Substitutions in a nanobody against a DUF736 domain-containing protein

The target was a DUF736 domain-containing protein: MADLINFIRFNDNGTLAGNIAALDFDFDITGEELNSTNPKAPVYRLYGVSPRGRKIEVGGIWRQTNQSGEEYLQLTAATPSRAFRANLGKFPGQDDDDLMTVIPWS

The starting nanobody, numbered sequentially along its chain, was: DVQLVESGGGLVQPGGSLRLSCAASGFTFSRYHMGWFRQAPGKEREFIGAIFRGGGATYYAVSEKGRFTISRDNSKNTLYLQMNSLRPEDTAVYYCAANRSILGLYNPGSYDYWGQGTLVTVSS

In silico complex, binder last:
Amino acid sequence: MADLINFIRFNDNGTLAGNIAALDFDFDITGEELNSTNPKAPVYRLYGVSPRGRKIEVGGIWRQTNQSGEEYLQLTAATPSRAFRANLGKFPGQDDDDLMTVIPWS
Amino acid sequence: DVQLVESGGGLVQPGGSLRLSCAASGFTFSRYHMGWFRQAPGKEREFIGAIFRGGGATYYAVSEKGRFTISRDNSKNTLYLQMNSLRPEDTAVYYCAANRSILGLYNPGSYDYWGQGTLVTVSS
């Protein structure tokens, strides 16, 4: 887990931890389940940490459906330089459903 | 052995309320998202709603908006369904189910474990 980039790990208590990274940013994120009556709301709210250590809401994770009707998870987060978008996928080489890879759109 | 056991079903008049419980054992309850489904005679199994593993987020079928509330208590390994303003068309066998993934919560095929069901009858 040390030095992993672009990952999400779901915790038992309904929180998550992870990282998003590209050439122009690299920061750790946390998240929590979001209770909303809006079916278009994200299922998790995401937070980063400011340079002075303050917890800042940066985005969310959404359940989406592709053209084949299959569900997938999409991550969107604000970064200092740009909006970041990614899909979540299975982390290769393991069967722990709590660990997912962050696959940037580019 | 994995078990999900629903209880709290019975006969209720239209406009009434019932609270269903689902007792879980044999697996790590706090790692599973939970769903409620129902099946009326002659109909396909219908999604009611789901609750995430942490209990902090819920997802309901559009048809049940505002009448049903799902909750869970991970310290007691128990899932709940509060049903209000019951109608005759709510008559069905109600099932709880457990899904390891946050994907496909409305799809019965995505659930790993199922209860035996509890009958709810809404009639005058």

All structures and outcomes here were computed predictions, and none was measured in an experiment.

The first round made R53K and G104Q in the nanobody. On this prediction, the pair would make binding weaker. In CDR2, R53 had formed salt bridges with target D12 and D98, while in CDR3 the G104 backbone had hydrogen-bonded to target E71. The variant could not be placed reliably, so its contacts offered no explanation. The starting design remained the parent, the best design so far.

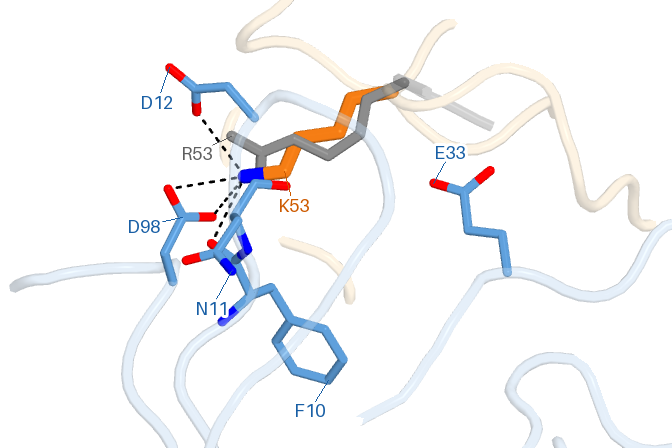
R53K near target F10, N11, D12, E33 and D98, with the old side chain gray, the new one orange and target residues blue. The close-ups each come from a single predicted structure, whose polar contacts are dashed; only those that persist from model to model count as bonds in the text.

Given N99T in round two, the model expected greatly diminished binding. N99, in CDR3, had made no consistent contact with the target, yet the variant had no dependable bound structure. The asparagine may have supported a loop shape that the branched threonine could not. The parent was kept.

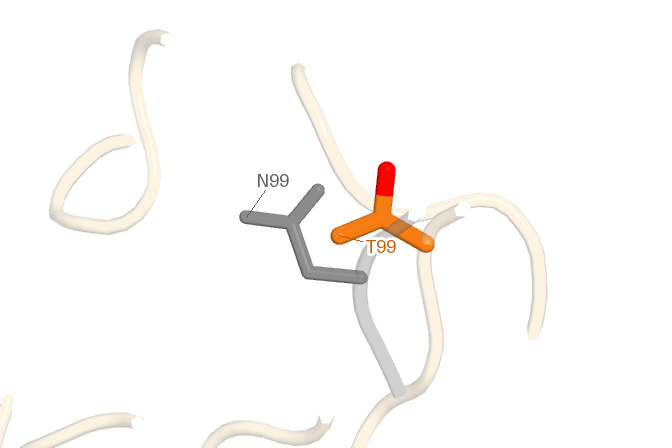
N99T, with no target residue close enough to be drawn.

Round three combined F52Y in CDR2 with Y106S in CDR3, and in silico affinity improved over the parent. Y52 retained the phenylalanine's packing against target E33 and V43 and also reached target Y44. Where Y106 had only grazed target E71, the small serine hydrogen-bonded to it through both backbone and side chain. Either change could have supplied the gain, and both were carried forward.

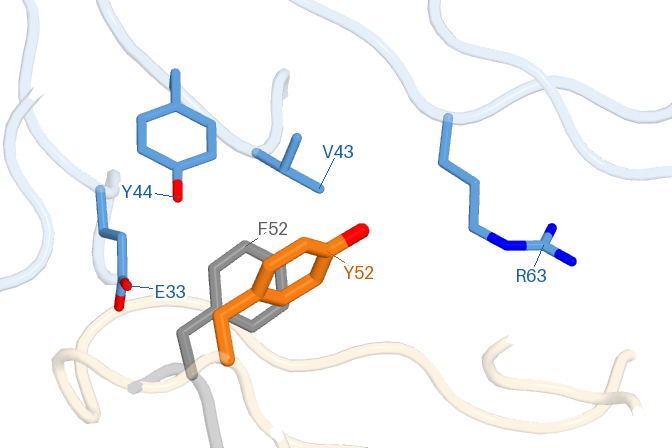
F52Y with target E33, V43, Y44 and R63.

The S106P variant of round four had a predicted affinity similar to the parent's. Proline, lacking both a hydroxyl and a backbone NH, traded the serine's hydrogen bonds to target E71 for packing. Nanobody L105 also lost its backbone bond to that glutamate, but Y52 gained a hydrogen bond to target R63, perhaps in compensation. S106 stayed.

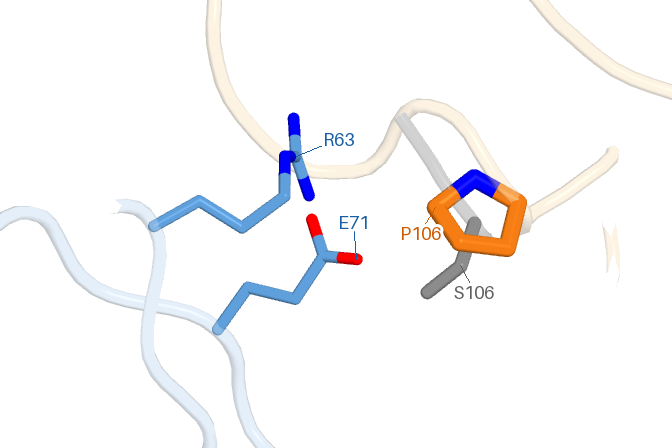
S106P with target R63 and E71.

In round five's variant, Y59R with I102L, the modelled interaction was greatly weakened. Y59, in CDR2, had hydrogen-bonded to and rested against target R63, and I102, in CDR3, had nestled among target F10, Y44, L73 and M100. No trustworthy complex emerged. Arginine may have repelled target R63, or leucine may have fitted the hydrophobic patch poorly. Neither was adopted.

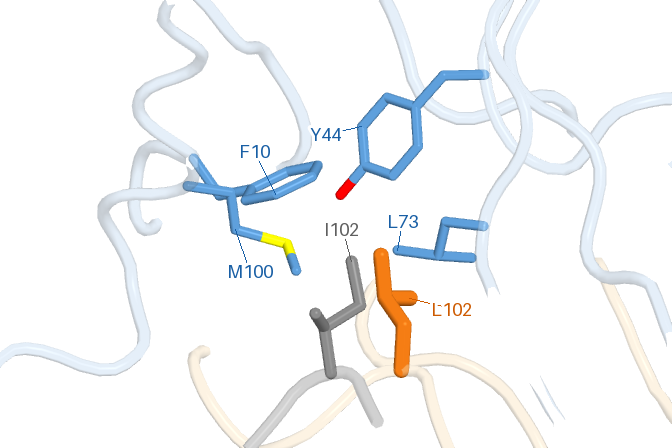
I102L with target F10, Y44, L73 and M100.

Once H33Y and R53K were in the sequence, in round six, predicted affinity was much higher. In CDR1, H33 had lacked any stable contact, and Y33 only brushed target F10 and Y44. K53 kept the salt bridges to target D12 and D98, added packing and a hydrogen bond at target F10, and bonded through its own backbone to target E33. Lysine had also appeared in the losing pair of round one, so it could not be credited alone. This variant became the parent.

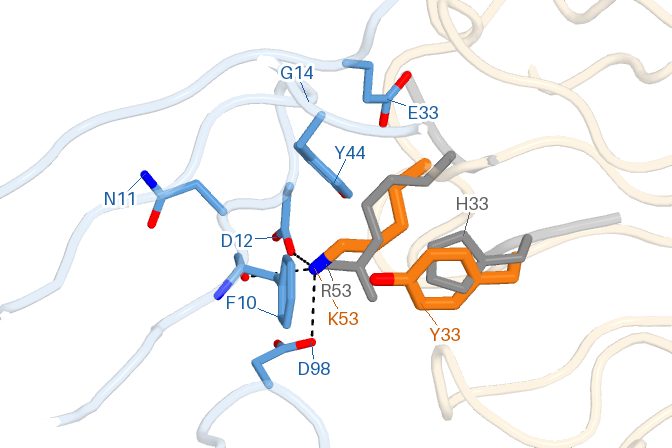
R53K and H33Y with target F10, N11, D12, G14, E33, Y44 and D98.

Round seven tried G54Y, which on this prediction would make binding much weaker. G54 had hydrogen-bonded through its backbone to target E33. The tyrosine lay against target N13 and G14 instead, and neighboring K53 lost its hold on target F10 and its packing with target D12. A bulky ring probably disturbed this glycine-rich stretch of CDR2, and G54 was retained.

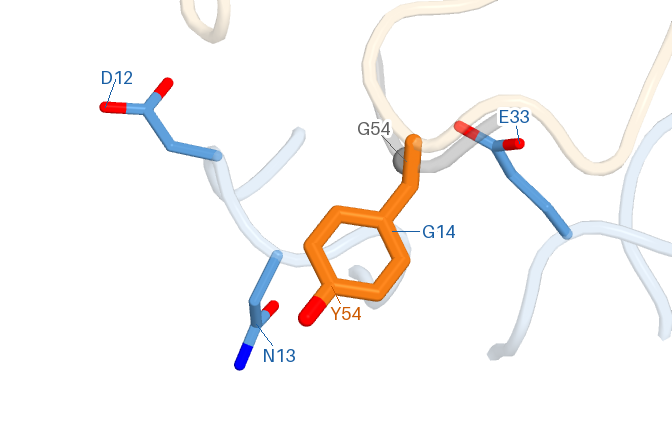
G54Y with target D12, N13, G14 and E33.

Given K53S in round eight, the model expected sharply diminished binding. Serine preserved the backbone bond to target E33 but lost the salt bridges to target D12 and D98 and the contacts with target F10. Made alone, this substitution suggested that the acidic site needed lysine's reach, its positive charge, or both. K53 stayed.

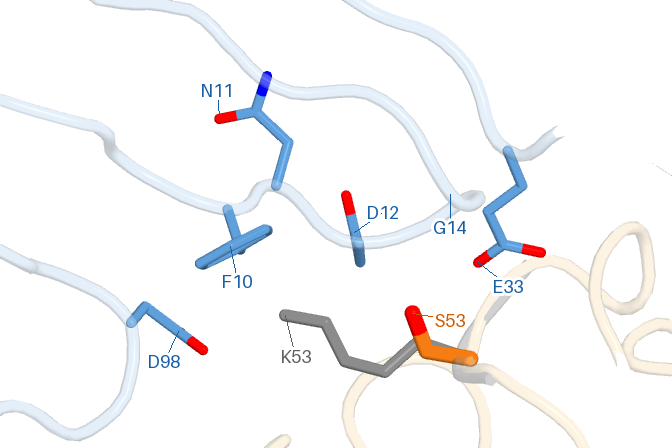
K53S with target F10, N11, D12, G14, E33 and D98.

Round nine made G104Q alone, and in silico affinity improved over the parent. Glycine had offered target E71 only a backbone hydrogen bond, whereas glutamine lay along that residue and bonded to its backbone, a job plausibly suited to a long side chain ending in an amide. Nanobody L103 also gained a backbone bond to target R63, though it left target L73. A substitution from the losing first pair thus helped in this background, and it joined the parent.

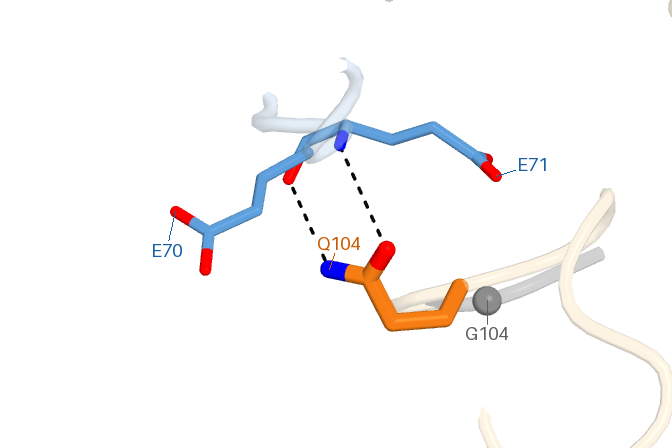
G104Q with target E70 and E71.

Round ten's variant, K53Y with Q104N, had lower predicted affinity than the parent. Y53 packed against target N11, D12 and D98 and hydrogen-bonded to the last, but a neutral ring could not replace lysine's salt bridges. The shorter N104 merely skimmed target R63 and E71. Either loss might have mattered, and the pair was dropped.

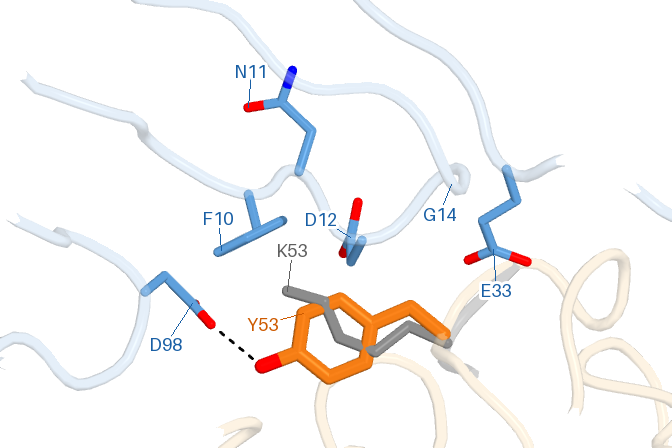
K53Y with target F10, N11, D12, G14, E33 and D98.

In the Y33H and L105V variant of round eleven, the computed interaction was greatly weakened. Histidine gave up the tyrosine's light touch on target F10 and Y44. In CDR3, valine kept leucine's packing against target R63 and its backbone bond to target E71. Nanobody K53 lost its backbone bond to target E33, but such modest changes did not readily explain so large a decline. The parent stood.

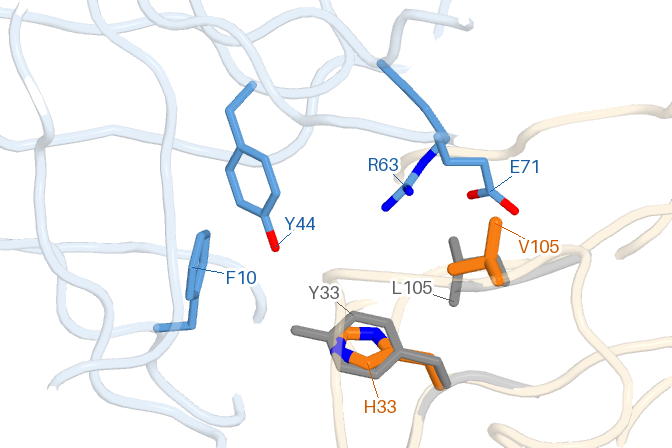
L105V and Y33H with target F10, Y44, R63 and E71.

Once round twelve introduced Y33F and Y52G, expected affinity was much lower. F33 remained a marginal contact, while glycine removed the ring that had pressed against target E33, V43 and Y44 and the hydrogen bond to target R63. Nanobody K53 also lost its salt bridge to target D12. The missing ring seemed the likelier cause, though it was not tested alone. Both substitutions were discarded.

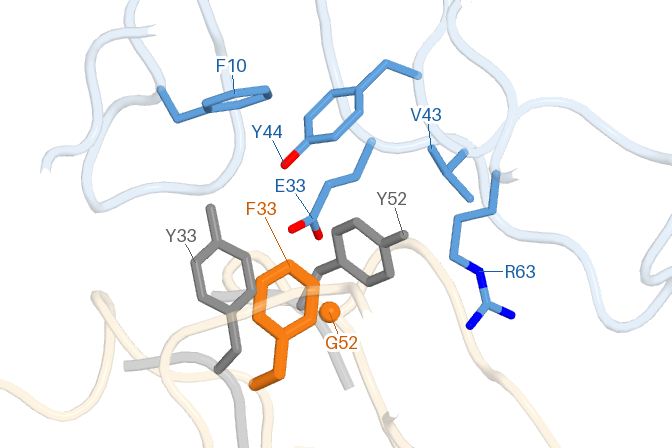
Y52G and Y33F with target F10, E33, V43, Y44 and R63.

Round thirteen paired K53P with G56S in CDR2, and on this prediction they would make binding weaker. Proline lost lysine's salt bridges and hydrogen bonds, scarcely reaching target D12 and E33. S56 kept the backbone bond to target E33 and added packing, but lost glycine's main-chain pairing with target N35. Both sites gave up polar contacts, a plausible cost, and the parent was unchanged.

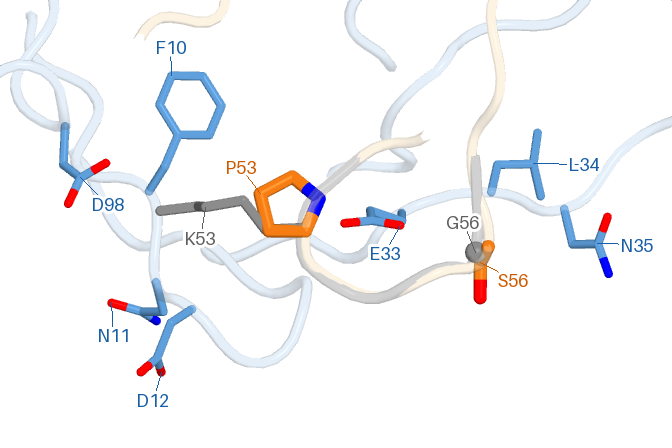
K53P and G56S with target F10, N11, D12, E33, L34, N35 and D98.

Given K53R and Q104L in round fourteen, the model expected diminished binding. Arginine maintained the salt bridges to target D12 and D98 but bonded to the backbone of target N11 rather than F10. Leucine still leaned on target E71, without an amide to bond to its backbone. That lost bond may have mattered, but the effects could not be separated. Neither substitution was kept.

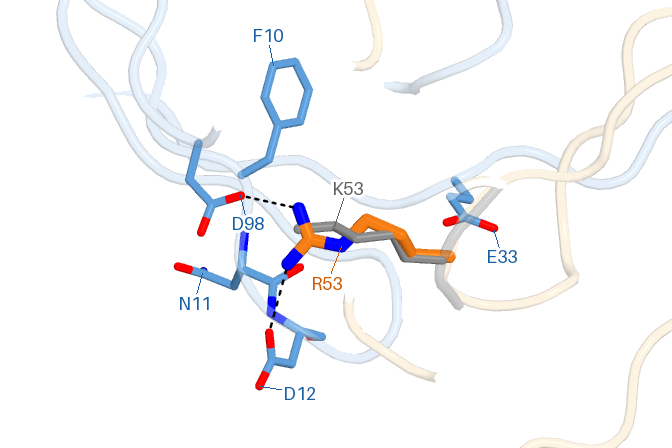
K53R with target F10, N11, D12, E33 and D98.

Round fifteen made A57H in CDR2, and in silico affinity declined relative to the parent. Alanine had sat against target E33 and V43, bonding to the glutamate through its backbone. Histidine still touched target V43 and found the backbone of target L34, but let go of target E33. The larger side chain probably prevented the same close approach, and A57 remained.

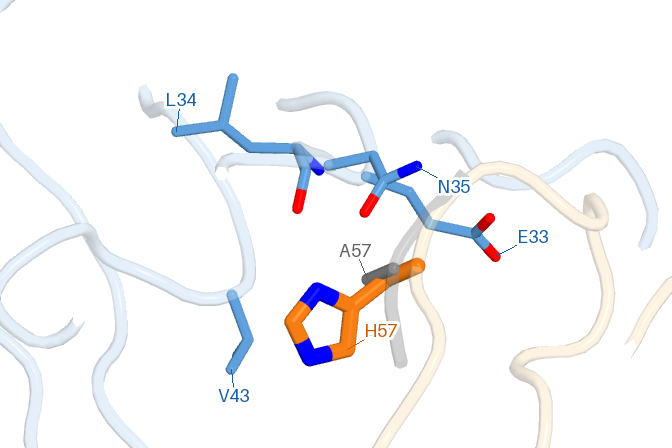
A57H with target E33, L34, N35 and V43.

Round sixteen's variant, Y33R with L105W, had far lower predicted affinity than the parent. Y33 had lain near target F10 and Y44, and L105 against target R63, but the new residues could not be positioned with confidence. A charge beside the aromatic patch or an oversized indole might have been responsible. The pair was set aside.

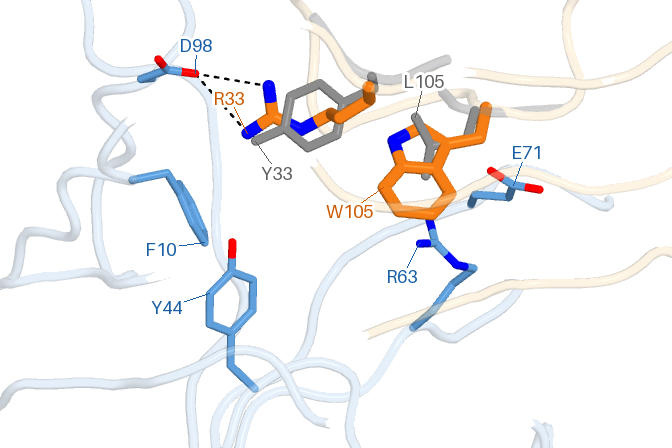
L105W and Y33R with target F10, Y44, R63, E71 and D98.

In the S30Y and L105N variant of round seventeen, the modelled interaction was severely weakened. In CDR1, Y30 packed against target D12, which serine had hardly reached. N105 kept the backbone bond to target E71 but exchanged packing against target R63 for a hydrogen bond, and nanobody L103 lost its backbone bond to that arginine. Leucine's shape may have been important, although the new tyrosine could also have done harm. The parent was retained.

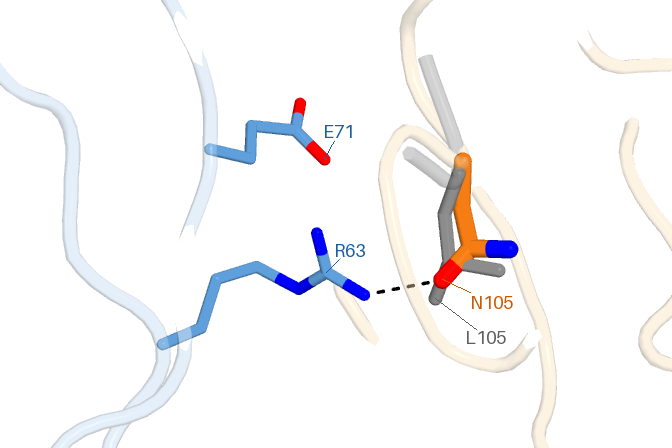
L105N with target R63 and E71.

Once Q104N alone was in the sequence, in round eighteen, predicted affinity was lower. Asparagine bonded to target E71 through its own backbone, as glycine had, but lost glutamine's packing and side-chain bond. Nanobody R31 also lost its salt bridge to target D12. An amide shorter by a methylene apparently lacked the reach, which might have sufficed to explain round ten. Q104 stayed.

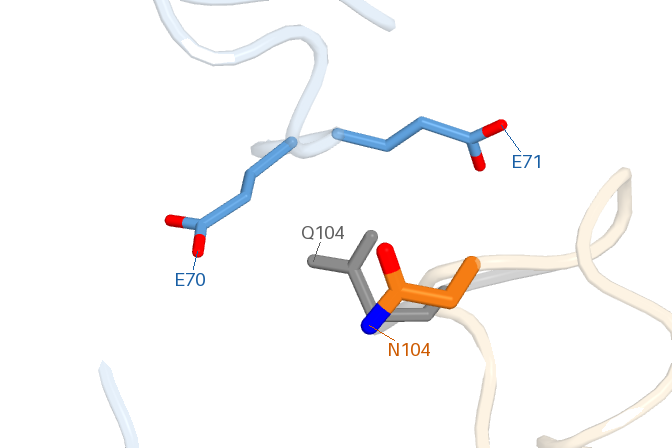
Q104N with target E70 and E71.

The best design overall came from round nine and carried H33Y, F52Y, R53K, G104Q and Y106S. Its interface was modelled with confidence, and it was predicted to bind far better than the start.

Its sequence was: DVQLVESGGGLVQPGGSLRLSCAASGFTFSRYYMGWFRQAPGKEREFIGAIYKGGGATYYAVSEKGRFTISRDNSKNTLYLQMNSLRPEDTAVYYCAANRSILQLSNPGSYDYWGQGTLVTVSS

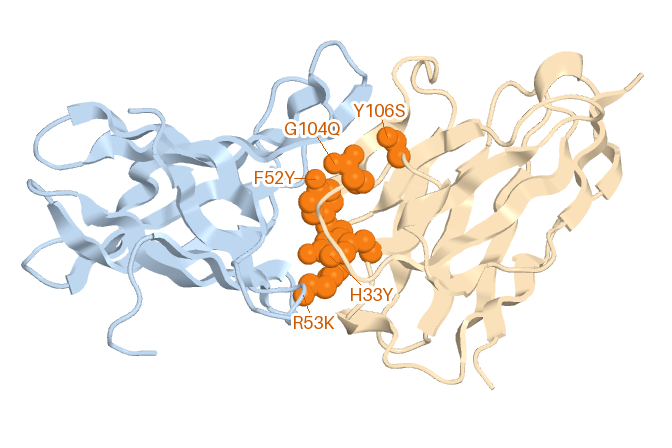
The whole final complex, with the target pale blue, the nanobody pale orange and side chains that differ from the start as orange spheres.

The predictions favored an interface carried mainly by CDR2 and CDR3. They favored a long, positive side chain at nanobody position 53 for target D12 and D98, supported by nanobody R31 and R100, and an aromatic ring at 52 against target E33, V43 and Y44. Small residues at 54 to 57 let the backbone meet target E33 and N35. In CDR3, glutamine at 104 suited target E71 better than glycine or asparagine, while 106 accepted serine or proline. Evidence from paired substitutions alone supported tyrosine at 33, isoleucine at 102 for target F10 and L73, and tyrosine at 59 and leucine at 105 against target R63. The predictions argued against bulk at 54 or 57, a short neutral residue at 53, and threonine at 99, even though that position had shown no lasting contact with the target.